Substitutions in a minibinder against cysteine dioxygenase

The target is cysteine dioxygenase from unclassified Gammaproteobacteria, possibly a single domain of it.

Target sequence: MTLSFNGKQELIRRIDAVVDGDCAKTTTQCIRDVLCELMQEHLLDLPACVYDCPPDHYARRLIHKDPNRGYTIMAMTWGPGQATPLHDHCGMWCVEAVWEGQIEVTQYELTEVDDELYCLEPRTTMRAGIGSAGTLIPPHEYHTIRNPLADRAAVTIHIYSGEMCQCAIFRPQQGDWHRREQRELQLDEA

Starting binder sequence: MKLELEEITEEELEEKLSENAVFYPDNLSNSFVEIDIKTDDGEIERYLMVRVGDEKRVFRIRE

Here is the predicted structure of the unmutated complex.
């Protein structure tokens, strides 16, 4: 079910040391620093499966679900041009790090809600390569992720404050208005 | 067309970003983040963050 690879226990140990019930801003910043240090030290030898993408969807593979602190670590694989819809993280904080290739992240600001319609306006677009990491903390969690490269996969590591089994997606309507839909998320096997 | 880079501080860029969702280049290799920010009047401001050696440097990109 979970991935196995050299460096996994060191990753868990370092995340355990910084996930201690502090505020989300401090915790996510510390997690980001841990991921960047691990990349610089070349301590994680991710398994070959995370470098192969399914042809028809980006892959979500479980690295670790922590029984005590509640956080979850995921590996994502993005084939050329693969993207998420606009989505949230169910009120969870998230740290995302680029392990291979590049990603393009567009963040949206929620400006108005009318029943199941959400006015989500794009504010920033970032293109980030290997070694970059970012944080997403509610209420600022609305975004898309895309692999902008035409000829290679991207790999990212994601850490969520809880188990990411579902999220809301936001389907475009007229203008910046979107219809909210609940979606269950599936895991890809190794 | 030529591009001009005006160096700014990380603090200046952070004031323009959402406080809670920013990617930063944080490894020993040369890496970068290109950032497009849509202002309230609909204009696009463009930025580049890079790691050069042990330093992170931030630039505004002008065309």
């Amino acid at each position: 079910m979970t991935l196995s690879f050299n460096g996994k226990q060191e990753l868990i140990r370092r995340i355990d040391a910084v996930v201690d019930g502090d505020c989300a801003k401090t915790t996510t910043q510390c997690i980001r620093d841990v991921l960047c240090e691990l990349m610089q030290e070349h301590l994680l030898d991710l398994p070959a499966c995370v470098y192969d993408c399914p042809p028809d969807h980006y892959a979500r593979r479980l690295i670790h679900k922590d029984p005590n602190r509640g956080y979850t670590i995921m590996a994502m694989t993005w084939g050329p041009g693969q993207a998420t819809p606009l989505h949230d993280h169910c009120g969870m904080w998230c740290v995302e790090a680029v392990w291979e290739g590049q990603i393009e992240v567009t963040q949206y600001e929620l400006t108005e809600v009318d029943d199941e319609l959400y006015c989500l306006e794009p504010r920033t677009t970032m293109r980030a390569g290997i070694g970059s990491a970012g944080t997403l903390i509610p209420p600022h969690e609305y975004h898309t992720i895309r692999n902008p490269l035409a000829d290679r996969a991207a790999v990212t590591i994601h850490i969520y404050s809880g188990e990411m089994c579902q999220c809301a997606i936001f389907r475009p309507q007229q203008g910046d208005w979107h219809r909210r839909e609940q979606r269950e998320l599936q895991l890809d096997e190794a | 067309m030529k591009l001009e880079l005006e160096e700014i501080t990380e603090e200046e860029l952070e004031e323009k970003l959402s406080e809670n969702a920013v990617f930063y280049p944080d490894n020993l290799s040369n890496s970068f983040v290109e950032i497009d920010i849509k202002t309230d009047d609909g204009e696009i401001e463009r930025y580049l963050m890079v790691r050069v050696g042990d330093e992170k440097r931030v630039f505004r990109i002008r065309e």

All structures here are computed, and every verdict on binding comes from a prediction, not a measurement.

1. Relative to the running best, at this point the starting binder, a variant with F23->M is predicted to bind about the same. The phenylalanine, in a binder loop, lies against a broad patch that includes target I103, V105, M126 and A128. The flexible methionine only grazes target Q29, R32, G134 and T135, while binder Y24 picks up target M126. That contact may offer some compensation, but the contacts do not fully explain why so much can be lost at so little cost. F23 is retained.

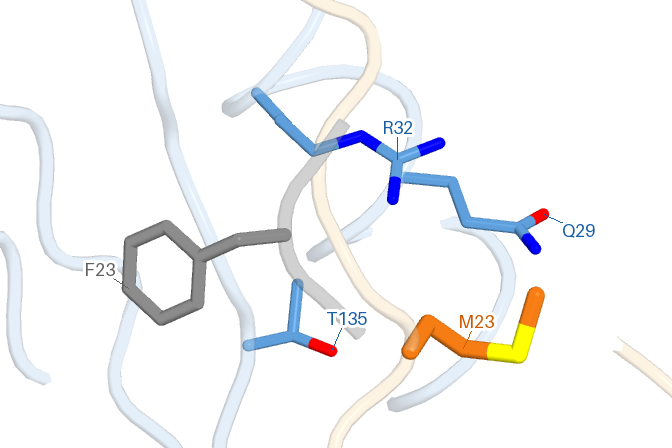
Close-up of F23->M near target Q29, R32 and T135, with the old binder laid onto the new pose, the old side chain in gray, the new one in orange and target residues in blue. In every panel, a dashed line is a polar contact in that particular model; the text counts only contacts that most of the models share.

2. The binder is altered by I37->H, and its predicted grip on the target stays much as it was. In the binder's second strand, isoleucine rests against target T124, whereas histidine forms a hydrogen bond with it. Threonine has both a methyl and a hydroxyl group, which may let it accept either kind of partner. Elsewhere, binder F32 gains target Q102, and binder L17 and N20 lose contacts. The substitution is not kept.

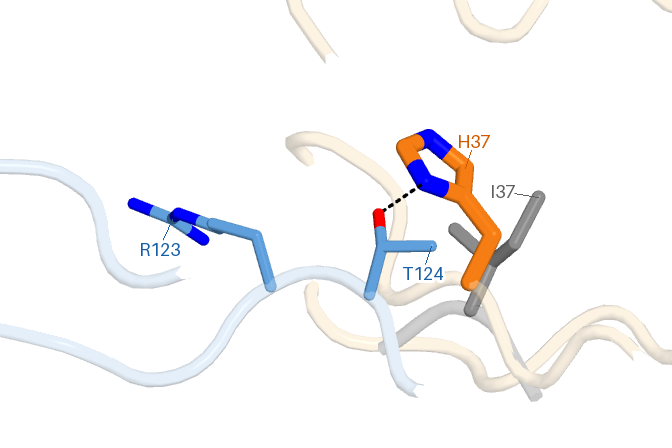
Close-up of I37->H with target R123 and T124.

3. The substitution Y24->F is expected to leave the complex about as strong as before. The loop tyrosine lies against target R32 and shares a backbone hydrogen bond with target A133. Phenylalanine, which lacks the hydroxyl, makes only glancing contact with either, and binder D26 comes near the like charge of target D33. These changes appear to matter little in this pose, and Y24 stays.

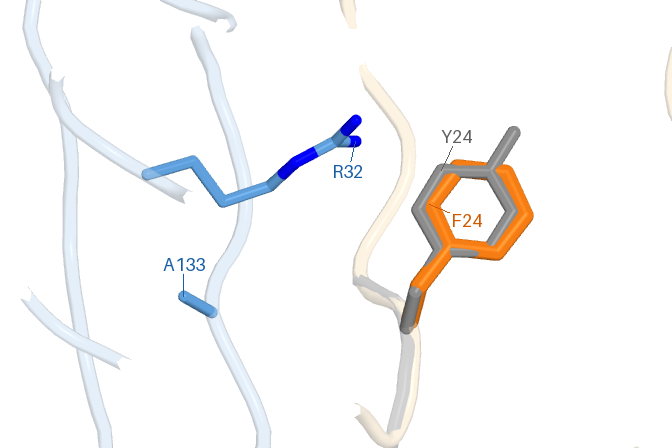
Close-up of Y24->F with target R32 and A133.

4. Relative to the running best, a variant with N27->L probably binds better, according to the prediction. The loop asparagine touches only target G131. Leucine reaches target L35, C36, M39 and A133 as well, and adds a backbone hydrogen bond with G131. This largely nonpolar surface plausibly suits a hydrocarbon side chain better than an amide, which is costly to remove from water. The gain comes even though the salt bridge between binder D40 and target R123 is lost. The variant becomes the running best.

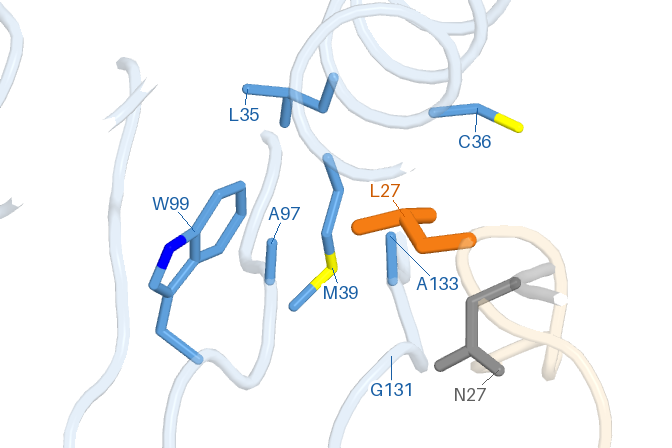
Close-up of N27->L with target L35, C36, M39, G131 and A133 among the residues drawn.

5. The binder is altered by F23->I and V33->K together, and its predicted grip is greatly loosened. Beforehand, F23 and the second-strand V33 both lie against target M126 and A128. The variant cannot be placed reliably on the target, so there are no new contacts to interpret. A charged lysine on that nonpolar patch is a reasonable suspect, particularly as position 23 tolerates methionine, but the branched isoleucine may also contribute. Neither substitution is carried forward.

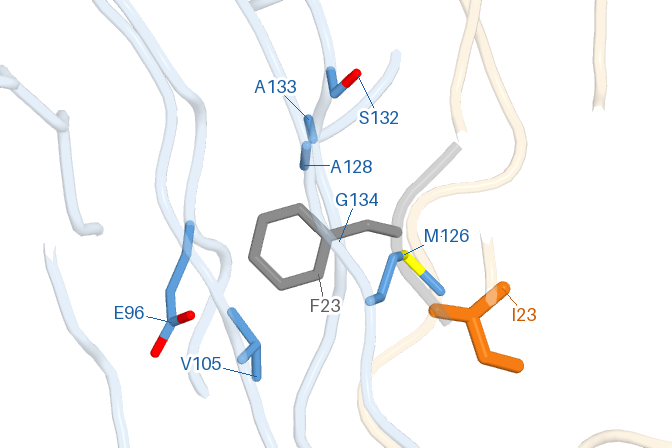
Close-up of F23->I with target V105, M126 and A128 among the residues drawn.

6. The pair A21->H and F32->W is expected to strengthen the complex. In the loop, alanine touches target Q107 and L136, while histidine touches T135 and L136. In the second strand, phenylalanine lies against target G129, and tryptophan extends that contact to Q102, R127 and A128 while keeping the hydrogen bonds to G129 and S132. The larger ring may help by covering more of the target's surface, although its share cannot be separated from that of the histidine. Both substitutions enter the running best.

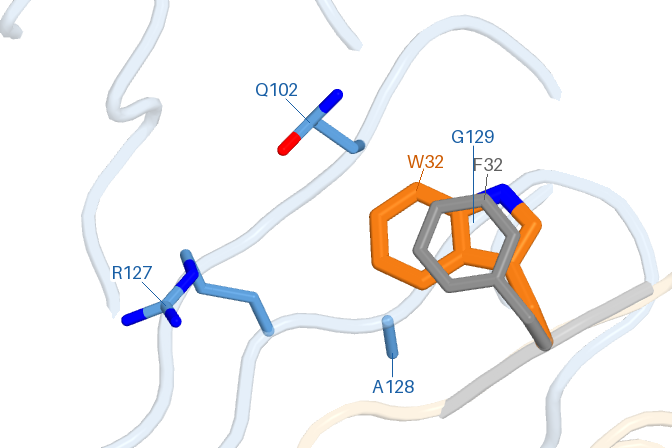
Close-up of F32->W with target Q102, R127, A128 and G129.

7. Relative to the running best, a variant with L28->A is predicted to bind better. The loop leucine contacts target M39 and G131. Alanine contacts Q40 and G131, forms a backbone hydrogen bond with the latter, and the whole pose shifts. Binder N20 gains a hydrogen bond to target R123, binder H21 meets target H140, and binder V22 moves from target M126 to T124, while binder F23 leaves target E96 and I103. A smaller side chain may let the loop settle differently, so the benefit could be spread across the interface. A28 is adopted, and the shifted pose becomes the basis for comparison.

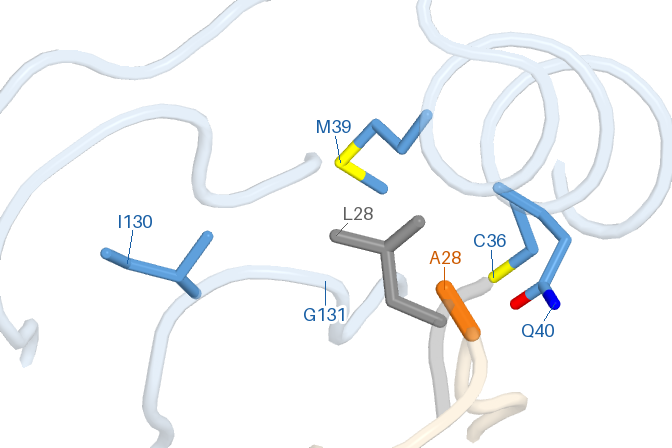
Close-up of L28->A with target C36, M39, Q40, I130 and G131.

8. The binder is altered by E34->N, and its predicted hold on the target becomes far weaker. The second-strand glutamate lies along target R127, forming both a salt bridge and a backbone hydrogen bond with it. Asparagine keeps only the backbone bond, and hydrogen bonds from binder N20 and K38 to target R123 also disappear. Asparagine is short and generally ill suited to strands, so it may unsettle the pairing with the target; the missing charge need not be the cause. E34 is retained.

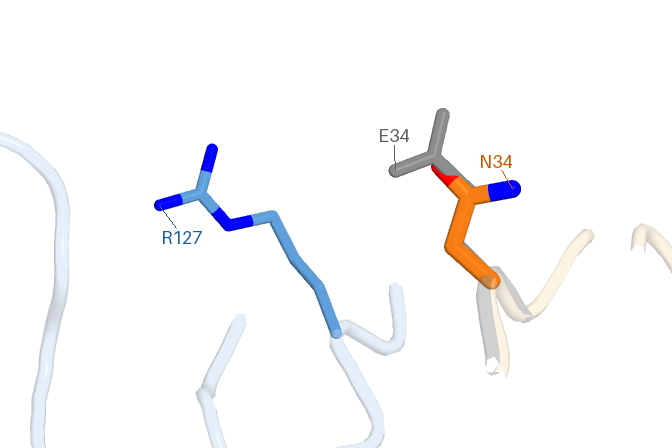
Close-up of E34->N with target R127.

9. The substitution D54->N is expected to leave the strength of the complex essentially unchanged. This position lies in a binder loop, where neither aspartate nor asparagine makes lasting contact with the target. Removing a charge away from the interface apparently has little effect, and the running best stands.

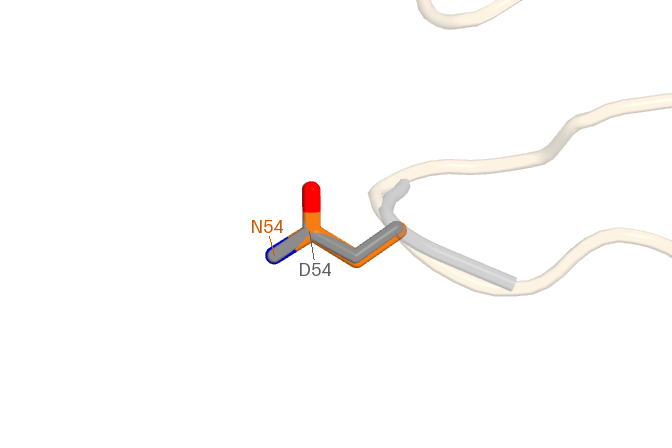
Close-up of D54->N, with no target residue near enough to be drawn.

10. Relative to the running best, a variant with H21->P and L27->I is predicted to bind far worse. H21 touches target H140 and makes a backbone hydrogen bond to target Q107. Proline touches E109, R123 and H140, but the hydrogen bond is gone. At position 27, leucine in the shifted pose contacts target S132, as does isoleucine. Proline has no backbone NH and restricts the chain, while isoleucine branches close to the backbone, so either could distort the loop they share. Both are discarded.

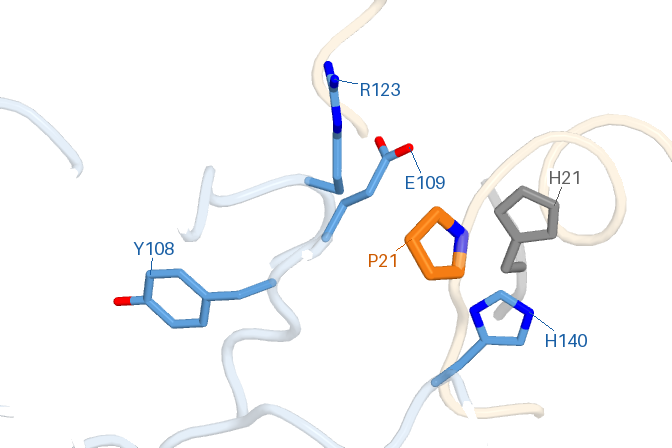
Close-up of H21->P with target Y108, E109, R123 and H140.

11. The binder is altered by D36->Q and D54->N, and its predicted grip is sharply reduced. D36, in the second strand, forms a backbone hydrogen bond with target T125 and a salt bridge with target R127. Glutamine preserves only the backbone bond, and binder E34 loses its own side-chain contacts with R127. Position 54 remains clear of the target. Because D54->N alone is about neutral, D36->Q is the likelier cause, perhaps through a disturbance of the side chains around R127. Neither is kept.

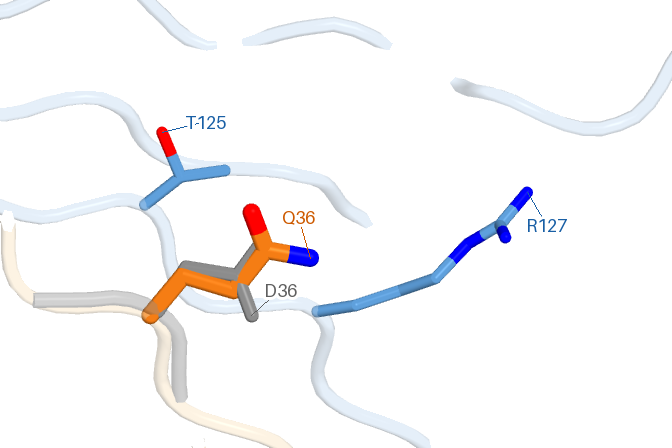
Close-up of D36->Q with target T125 and R127.

12. The substitution W32->H is expected to weaken the complex greatly. Tryptophan spans target Q102, R127, A128 and G129, with a backbone hydrogen bond to G129, whereas histidine merely brushes G129 and S132. Binder N20 also loses its hydrogen bond to target R123, and binder F23 changes partners. The smaller, more polar ring seems unable to cover the same surface. This single substitution supports an important role for W32, which stays.

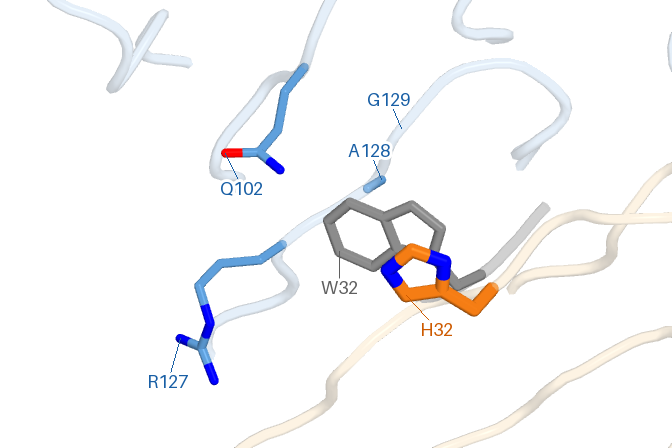
Close-up of W32->H with target Q102, R127, A128 and G129.

13. Relative to the running best, a variant with F23->Q and D40->E probably binds about the same, by prediction. In the shifted pose F23 lies against target K25 and I137, and glutamine contacts T135 and I137 instead. The loop residue D40 has regained its salt bridge with target R123 in the running best, but the longer glutamate finds no stable partner. Unless the two effects cancel, neither the aromatic ring nor this salt bridge seems essential. The running best is unchanged.

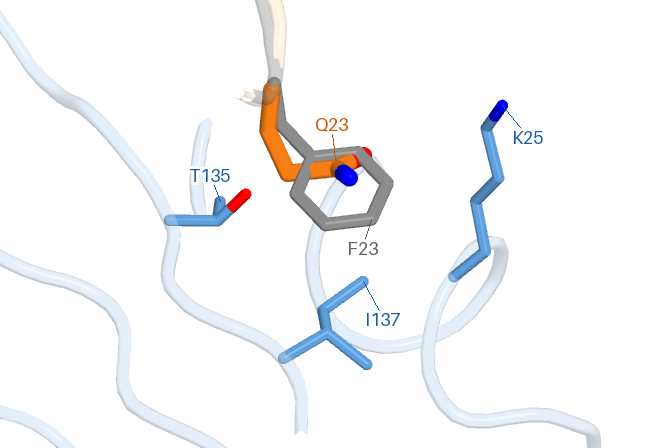
Close-up of F23->Q with target K25, T135 and I137.

14. The binder is altered by S31->A and D36->Q, and its predicted grip is loosened. At position 31 in the second strand, serine and alanine both touch target G131. Glutamine at 36 again keeps the backbone bond to target T125 but lacks the salt bridge to target R127, and binder E34 again loses its bridge to that arginine. The recurrence points toward D36->Q, although it is not tested alone. The contacts do not explain why the decline is milder than in variant 11. Both substitutions are dropped.

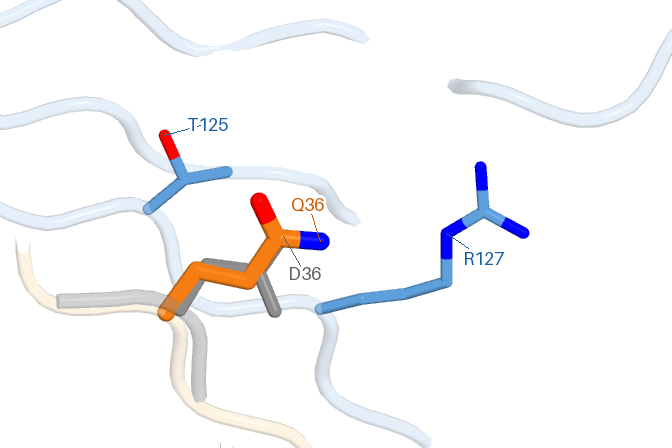
Close-up of D36->Q with target T125 and R127.

15. The pair D26->E and E34->L is expected to leave the complex about as strong as it was. In the loop, glutamate reproduces the contacts of aspartate, lying against target R32 and C36, bonding through its backbone to A133 and remaining near the like charge of D33. Leucine at 34 keeps only the backbone bond to target R127. Binder D36 loses its salt bridge to R127 too, while binder R46 no longer sits near that positive charge. Lost salt bridges alone therefore seem insufficient to explain variants 8, 11 and 14. Leucine may support the strand better than asparagine does, though D26->E could also be compensating. Neither substitution is adopted.

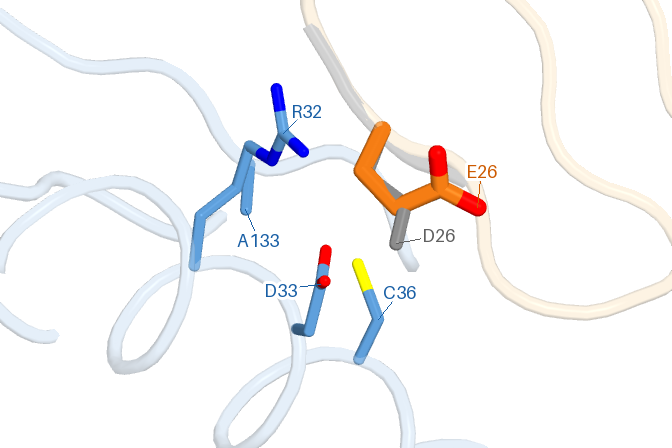
Close-up of D26->E with target R32, D33, C36 and A133.

The best design overall is variant 7, which carries A21->H, N27->L, L28->A and F32->W. It is predicted to bind far better than the starting binder, and its interface is modelled with confidence.

Final binder sequence: MKLELEEITEEELEEKLSENHVFYPDLASNSWVEIDIKTDDGEIERYLMVRVGDEKRVFRIRE

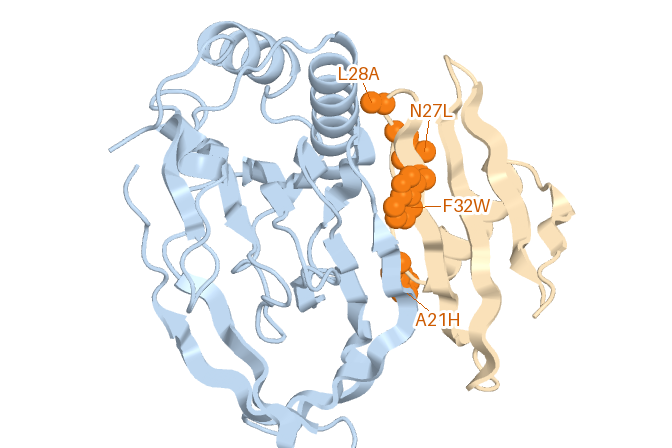
The whole final complex, with the target in pale blue, the binder in pale orange and the side chains that differ from the start as orange spheres.

The predictions favor a binder whose second strand pairs with the target from R123 to G129, through the backbone of binder positions 32, 34, 36 and 38. Along it they favor a large aromatic side chain at 32, with tryptophan covering target Q102 and R127 to G129, and the design keeps nonpolar V33 and I35 against target M126. Aspartate is preferred to glutamine at 36, facing target R127. Position 34 accepts glutamate or, at least alongside D26->E, leucine. In the preceding loop, the favored residues are leucine at 27 and a small alanine at 28, near target G131 and S132, together with histidine at 21, near target Q107 and H140, whose benefit is seen only jointly with W32.

Binder positions 23, 24, 26, 37, 40 and 54 appear more tolerant, at least of the particular replacements described. The predictions argue against histidine at 32, asparagine at 34 and probably glutamine at 36. They also disfavor lysine at 33 combined with isoleucine at 23, and proline at 21 combined with isoleucine at 27, without establishing which member of each pair is responsible.